Client: What are the two sequences?

Consultant: The target is a DUF6314 family protein from Rickettsieae, possibly a single domain of it: MIHIFYNLVGTYTITRILGNYGIAKGMAYFIEYKEPLYSKYPCILYREELDVKYYGNTNKVRAVKEYLYSLEQSKIVKYFVNENNHALFYLMHFISGSPCKAEAIHQCNLDIYQASYIFLNEDAFDLSYKILGPNKDYTIKTSFIRLCA

The starting design is an 81-residue minibinder: MSEAVLRRARREAEELRRRGVRDVEIGVLEEGDFVLVAVVGRRRDDEGEEVTEVVFVPYSRSSIPSPEDDLLLPKLLEELS

Co-folded model of the target and the binder:
Amino acid sequence: MIHIFYNLVGTYTITRILGNYGIAKGMAYFIEYKEPLYSKYPCILYREELDVKYYGNTNKVRAVKEYLYSLEQSKIVKYFVNENNHALFYLMHFISGSPCKAEAIHQCNLDIYQASYIFLNEDAFDLSYKILGPNKDYTIKTSFIRLCA
Amino acid sequence: MSEAVLRRARREAEELRRRGVRDVEIGVLEEGDFVLVAVVGRRRDDEGEEVTEVVFVPYSRSSIPSPEDDLLLPKLLEELS
Repeated sequence: MIHIFYNLVGTYTITRILGNYGIAKGMAYFIEYKEPLYSKYPCILYREELDVKYYGNTNKVRAVKEYLYSLEQSKIVKYFVNENNHALFYLMHFISGSPCKAEAIHQCNLDIYQASYIFLNEDAFDLSYKILGPNKDYTIKTSFIRLCA
Repeated sequence: MSEAVLRRARREAEELRRRGVRDVEIGVLEEGDFVLVAVVGRRRDDEGEEVTEVVFVPYSRSSIPSPEDDLLLPKLLEELS
């Protein structure tokens, strides 16, 4: 698990399937980062820059967002980035086996967000979200493929 | 919206304007306790086609932002237009 955290560092091409609504393609960057608020834990800043195409729409959209990953007491924790304090998104719970997998659950009001990571090899992993709620039933899948440095 | 989130959104807006993005504004979509914040602008690509630039500013006043931000983005953009 600790080696998986540090092996995240790098640049990836990504493809994201937005349920039935569209597809996004672009780049993701995992950058080693010294976080002033979490200085005792190793951190990785995550940034993605995607070109998003919604089905039935010719508008071109380019979208950027960031997350923070930290290694806290042998657990990988994901945060939404904020200036004063980062908001906890979820903890990754690793499942032994081959390939290595991790799962996380986040609940927001009546909605449940289930994250699933599959670490295919050192150069590729998949991240899936299943979002279930009274008015939500979405699946978002992102494929990460490392670019050679 | 917290001062930290607004300050972050203003910095992202200034960065987009520095890069030549036009009509930059901060969009907010509120649905109950969920709040989506994005900095939105327009530019032309190399082929002359209009591109909507979006920078998500994650935060939560009373709820945690969701990985479905890009699913909700069309609704936010509709409100800005």

No experiment lies behind what follows: structures and binding effects alike are computed predictions.

Client: Where does the binder sit?

Consultant: Its third strand pairs, backbone to backbone, with target residues Lys60, Arg62 and Val64. The following loop and second helix lie across target strands rich in aromatic side chains, including Tyr21, Tyr54, Phe80, Phe89, Tyr113, Tyr129 and Tyr138. Arginines in its first helix form salt bridges with the target's Glu66 and Glu83. Each trial replaces a binder residue in the working design, meaning the best so far, and is judged against that design.

Client: The first trial changes Glu49 to Ile. Is that predicted to be the better binder?

Consultant: No, it is predicted to be comparable, so the starting design stays. In the third strand, either side chain rests against the target's Lys60. Lysine has a long hydrocarbon stem, which may suit isoleucine about as well as it suits glutamate.

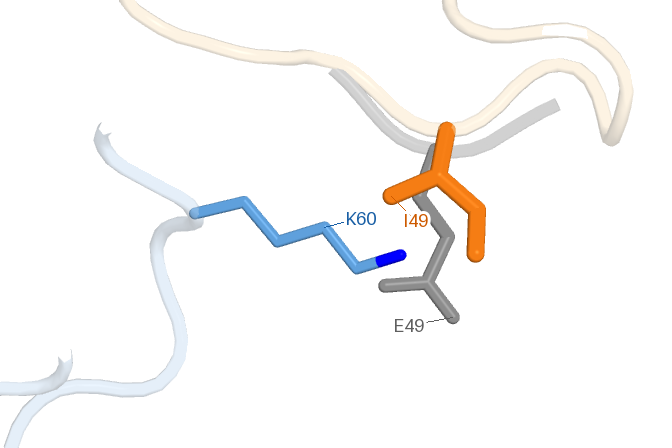
Glu49 to Ile beside target Lys60, with the old side chain gray, the new one orange and target residues blue. Each close-up shows one of several predicted models, with close polar atoms joined by dashes; a bond that most other predictions lack is treated as absent in the text.

Client: Does Asp69 to Pro weaken the hold on the target?

Consultant: No, the predicted hold becomes firmer, and Pro69 enters the working design. The aspartate, early in the second helix, only grazes the target's Lys65, whereas proline sits against it. Binder Glu68 trades its salt bridge to target Lys136 for one to Lys65, and the backbone of binder Pro67 hydrogen-bonds to target Tyr67. Proline often suits a helix's first turn, so it may steady this stretch.

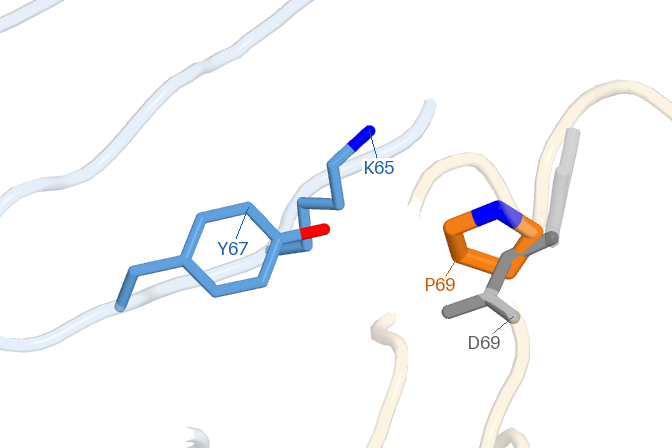
Asp69 to Pro, with target Lys65 and Tyr67.

Client: After Phe34 to Trp, does the binder attach better?

Consultant: No, it is expected to attach about as before, so Phe34 stays. From the second strand, phenylalanine just brushes the target's Tyr113 and Lys136. The larger tryptophan lies against both, reaches Cys108 and hydrogen-bonds to Asp111. Those extra contacts bring no clear predicted gain.

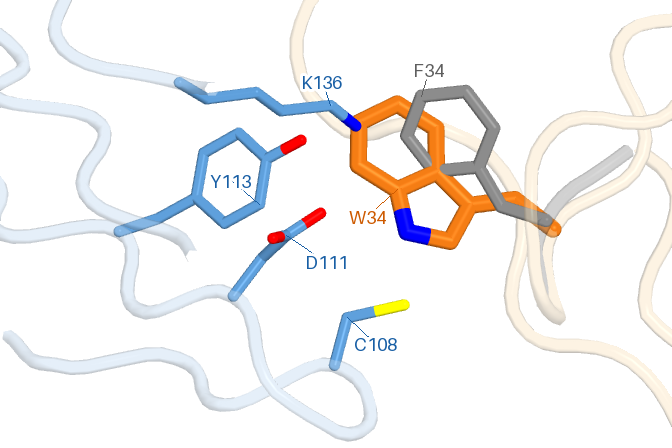
Phe34 to Trp, with target Cys108, Asp111, Tyr113 and Lys136.

Client: Is the Ala4 to Pro variant predicted to bind better?

Consultant: No, the prediction is much the same, and Ala4 remains. Near the start of the first helix, alanine skims the target loop from Asn82 to Asn84, while proline settles against Asn84. This peripheral contact seems to matter little.

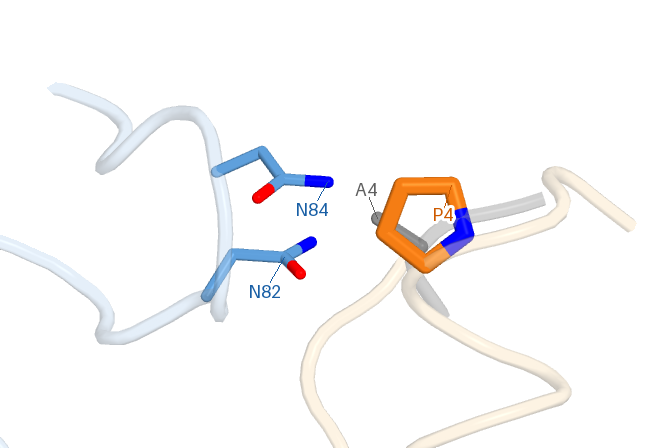
Ala4 to Pro, with target Asn82 and Asn84.

Client: Does Leu71 to Met reduce the hold?

Consultant: No, the modelled hold is essentially unaffected, and the replacement is set aside. Leucine in the second helix meets the target's Leu18, Tyr138 and Ile140. Methionine keeps those and adds Tyr21. One nonpolar side chain of similar size apparently substitutes for another on this greasy patch.

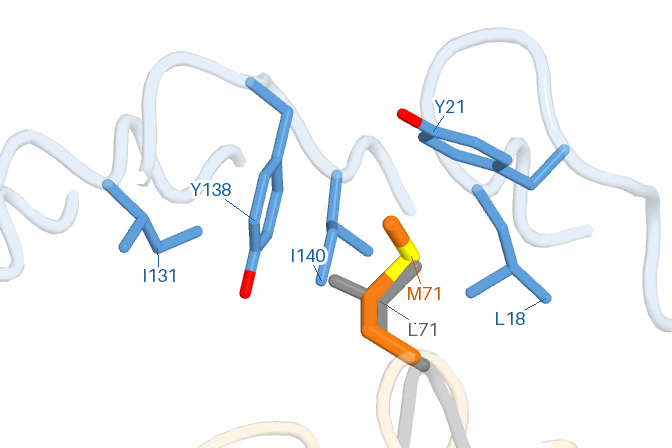
Leu71 to Met, with target Leu18, Tyr21, Ile131, Tyr138 and Ile140.

Client: Does the binder attach better after Ser66 to Asp?

Consultant: Yes, it is predicted to attach better, and Asp66 joins Pro69 in the working design. The loop serine has only a glancing contact with the target's Phe80. Aspartate forms salt bridges with target Lys65 and Lys78, hydrogen-bonds to Tyr67 and Tyr129, and nestles against those tyrosines and Phe89. Its backbone also bonds to Lys65 and Tyr67. Lysine charges and tyrosine hydroxyls are natural partners for a carboxylate, which probably explains the gain.

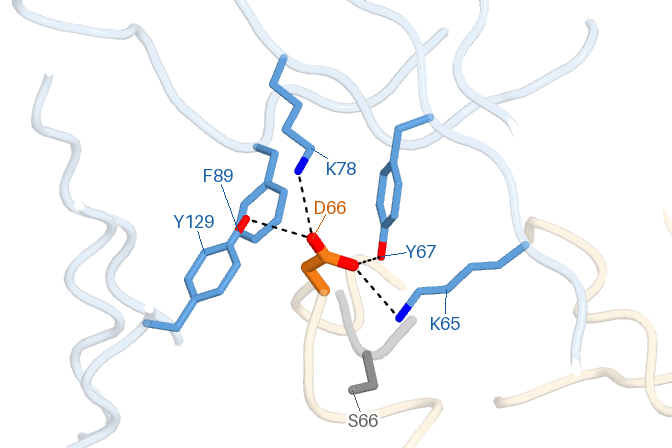
Ser66 to Asp, with the old binder overlaid on the new pose and target Lys65, Tyr67, Lys78, Phe89 and Tyr129.

Client: Is Asp66 to Glu predicted to give a better binder?

Consultant: No, a worse one is predicted, so Asp66 stays. Glutamate has the same charge but is one carbon longer, and it loses the aspartate's network. It instead bonds to the target's Tyr113 and Lys136, close to the like charge of Asp111. Reach appears to matter as well as charge.

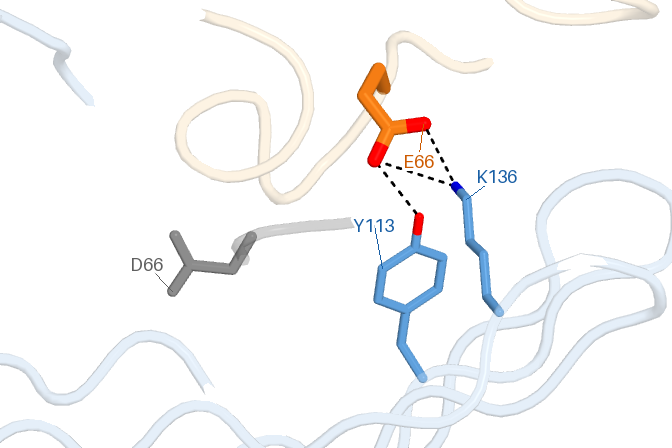
Asp66 to Glu, with the old binder overlaid on the new pose and target Tyr113 and Lys136.

Client: Does Pro74 to Trp loosen the hold?

Consultant: Yes, the predicted hold is greatly reduced, and Pro74 is kept. Both residues lean on the target's Tyr54 from the second helix, so the bigger ring finds no new partner. Meanwhile, the binder's loop loses contacts with target Phe80, Val81 and Phe89. The bulk, or the loss of proline's backbone constraint, may disturb how this segment sits.

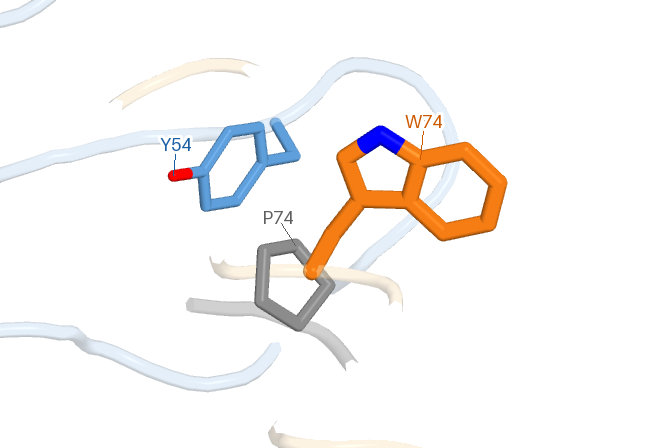
Pro74 to Trp, with target Tyr54.

Client: With Glu49 changed to Ala, does it attach better?

Consultant: No, it is expected to attach less well, so Glu49 remains. In the current working design, glutamate both touches the target's Lys60 and forms a salt bridge with it. Alanine keeps only the touch. Since isoleucine is tolerated in the starting design, lost side-chain bulk may matter alongside lost charge.

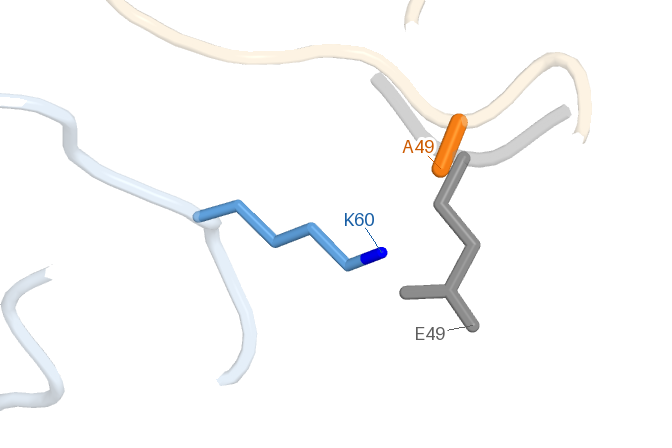
Glu49 to Ala, with target Lys60.

Client: Is the Val54 to Met variant the better predicted binder?

Consultant: No, it is predicted to be far worse, and Val54 stays. The third strand's backbone bonds to target Arg62 and Val64 survive, but methionine loses valine's contact with Ala63. Valine branches close to the backbone and favors strands, so a long, flexible side chain probably supports this pairing poorly.

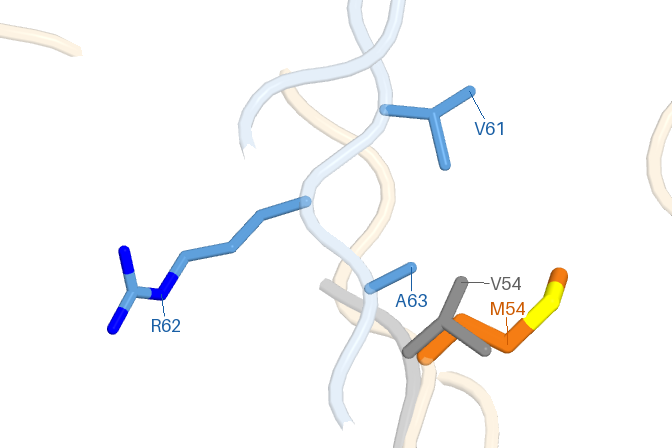
Val54 to Met, with target Val61, Arg62 and Ala63.

Client: Does Ile64 to Val reduce the hold?

Consultant: Yes, the computed hold is reduced, so Ile64 is retained. This loop isoleucine hardly meets the target's Phe80, while valine rests on His106. Neighboring binder Pro65, however, leaves target Phe89 and His106 for Phe80. The cost may come from rearranging the loop.

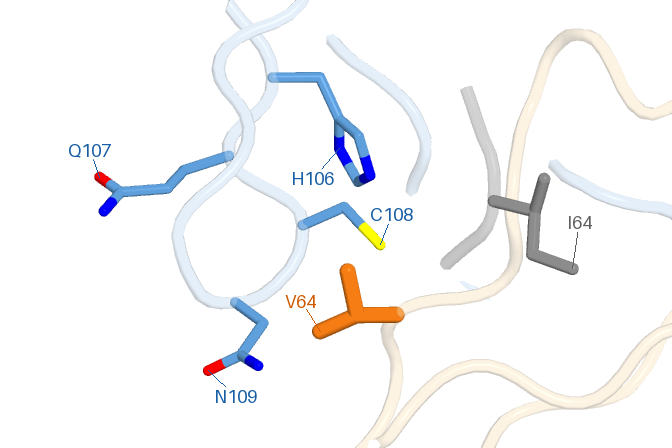
Ile64 to Val, with the old binder overlaid on the new pose and target His106, Gln107, Cys108 and Asn109.

Client: After Leu73 to Lys, does it attach better?

Consultant: No, it is predicted to attach far less well, and Leu73 stays. Leucine in the second helix lies lightly against the target's Tyr54, Val61 and Ala63. Lysine finds no lasting partner, the binder moves on the target, and binder Val54 loses target Ala63. A charge probably suits this largely nonpolar corner badly.

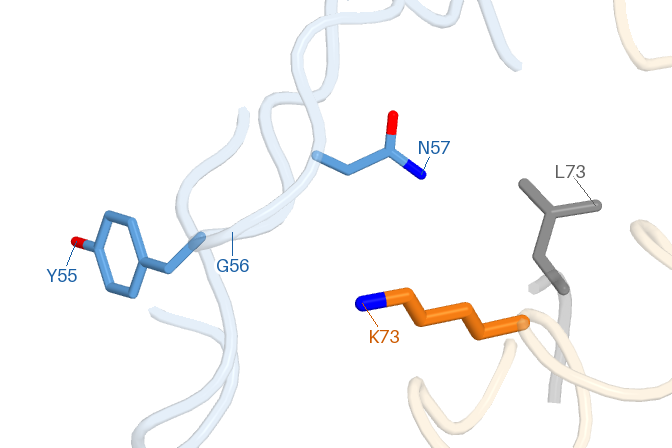
Leu73 to Lys, with the old binder overlaid on the new pose and target Tyr55, Gly56 and Asn57.

Client: Is Asp66 to Pro predicted to improve binding?

Consultant: No, predicted binding is worse, and Asp66 stays. Proline rests on the target's Phe80, giving up the salt bridges and hydrogen bonds. Lacking both a carboxylate and a backbone NH, it seems poorly equipped for the lysines and tyrosines here.

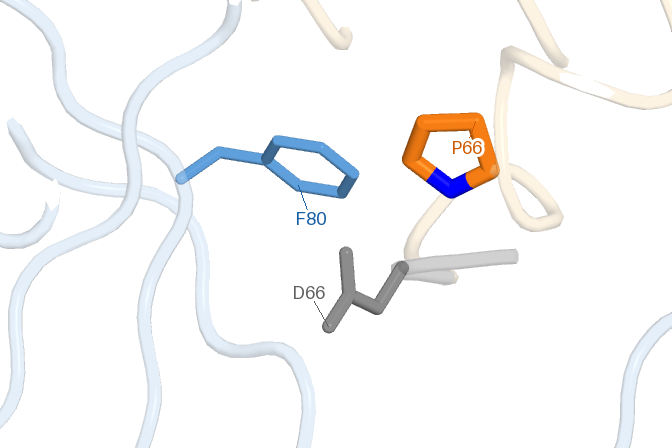
Asp66 to Pro, with the old binder overlaid on the new pose and target Phe80.

Client: Does Asp66 to Met weaken the hold?

Consultant: Yes, the modelled hold weakens, so the working design is unchanged. Methionine only skims the target's Phe80 and Tyr113, and the aspartate's bonds are gone. Despite the surrounding rings, a greasy side chain apparently cannot replace that polar network.

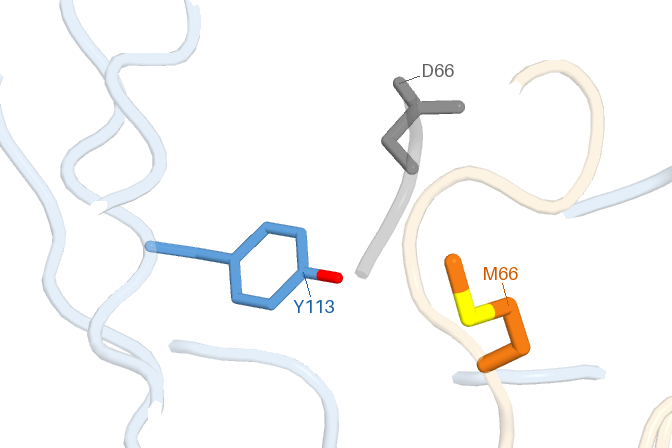
Asp66 to Met, with the old binder overlaid on the new pose and target Tyr113.

Client: Does it attach better after Leu71 to Asn?

Consultant: No, it is expected to attach less well, and asparagine is dropped. Like leucine in the working design, it touches the target's Tyr21 and Tyr138, and it adds a hydrogen bond to Tyr138. But binder Asp66 loses its salt bridge to target Lys78. The new bond may not repay the cost of taking an amide out of water.

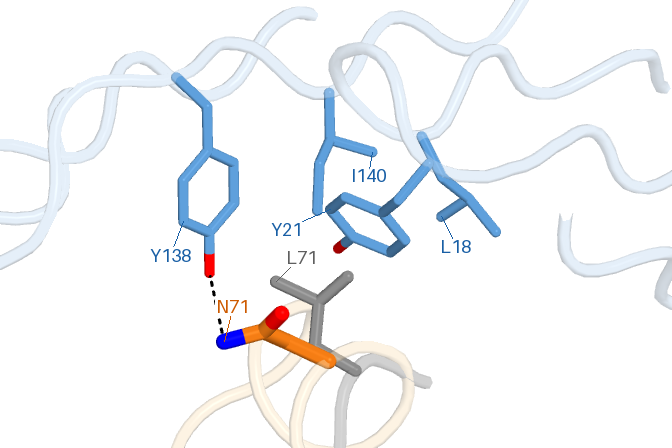
Leu71 to Asn, with target Leu18, Tyr21, Tyr138 and Ile140.

Client: Is the Leu71 to Val variant predicted to be the better binder?

Consultant: Yes, it is predicted to be better, and Val71 joins Asp66 and Pro69 in the working design. Valine keeps the target's Tyr21 and lets go of Tyr138. Elsewhere, binder Pro58 gains target Tyr67 and Phe80, and binder Arg61 bonds to the backbone of target Leu88, although Asp66 sheds some hydrogen bonds. Given methionine and asparagine's results, a smaller, still nonpolar side chain may let the binder settle more comfortably.

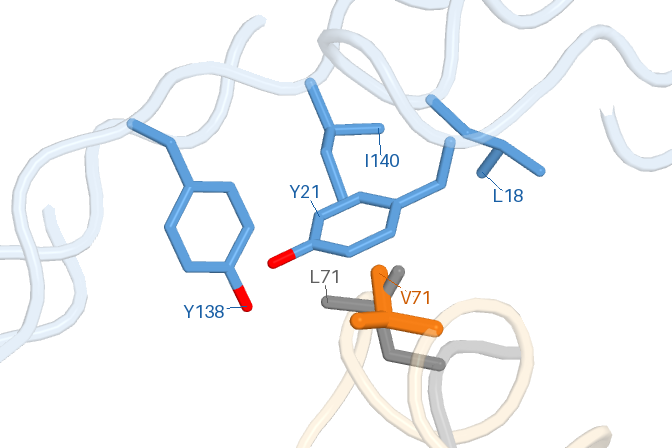
Leu71 to Val, with target Leu18, Tyr21, Tyr138 and Ile140.

Client: Does Ser63 to Gly reduce the hold?

Consultant: Yes, the predicted hold drops sharply, so Ser63 remains. This loop serine just grazes the target's Phe80, and glycine just grazes Ala87, so direct contacts explain little. The binder shifts, losing the links from its Pro58 to target Tyr67 and its Arg61 to target Leu88. Glycine's flexibility may unsettle the loop.

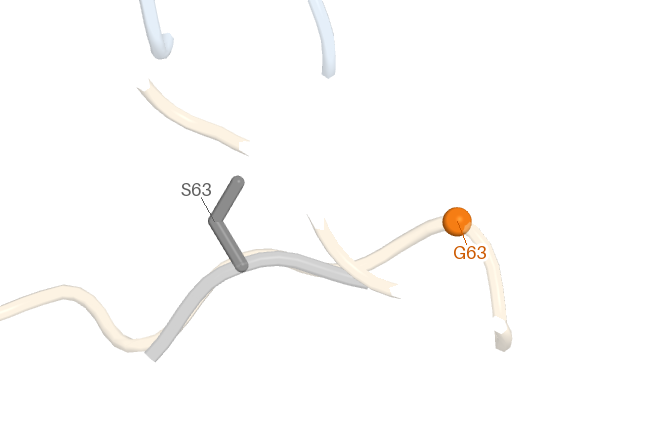
Ser63 to Gly, with the old binder overlaid on the new pose and no target residue near enough to draw.

Client: After Pro67 to Gln, does the binder attach better?

Consultant: No, it is predicted to attach much less well, and Pro67 stays. At the loop's end, proline fits against the target's Tyr129, Ile131 and Ile140. Glutamine loses Ile131, though it reaches Arg16 and hydrogen-bonds to Thr142. A rigid, nonpolar ring probably suits this hydrophobic surface better than a flexible amide.

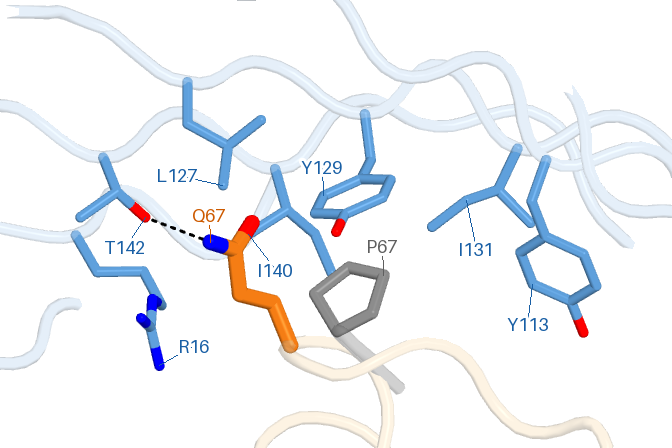
Pro67 to Gln, with target Arg16, Tyr113, Leu127, Tyr129, Ile131, Ile140 and Thr142.

Client: Which design is best overall?

Consultant: The one carrying Ser66 to Asp, Asp69 to Pro and Leu71 to Val. It is predicted to bind far better than the start, with a confidently modelled interface: MSEAVLRRARREAEELRRRGVRDVEIGVLEEGDFVLVAVVGRRRDDEGEEVTEVVFVPYSRSSIPDPEPDVLLPKLLEELS

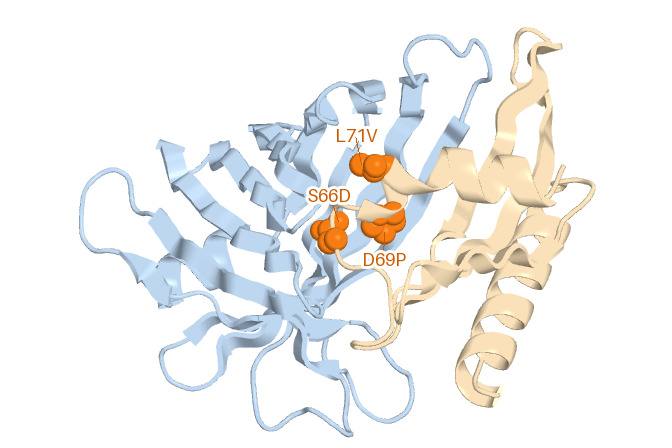
The final complex, with the target pale blue, the binder pale orange and side chains that differ from the start as orange spheres.

Client: What does this target want from a binder?

Consultant: The predictions favor a paired strand alongside a well-shaped loop and helix. Binder residues 52 to 56 supply the backbone pairing, with valine at 54 against target Ala63, and position 49 seems to want more than alanine beside target Lys60. At 66 they favor a short acid, aspartate, among the target's Lys65, Lys78, Tyr67 and Tyr129. They favor proline at 67 on the target's hydrophobic surface, at 69 against its Lys65 and at 74 against its Tyr54. A small nonpolar residue suits 71, beside target Tyr21.

The predictions argue against glutamate, proline or methionine at 66, amides at 67 or 71, methionine at 54, lysine at 73 and tryptophan at 74. They also favor keeping the binder's Ser63 and Ile64, which touch the target little but may shape the loop. Extra contacts alone, as with tryptophan at 34, need not improve predicted binding.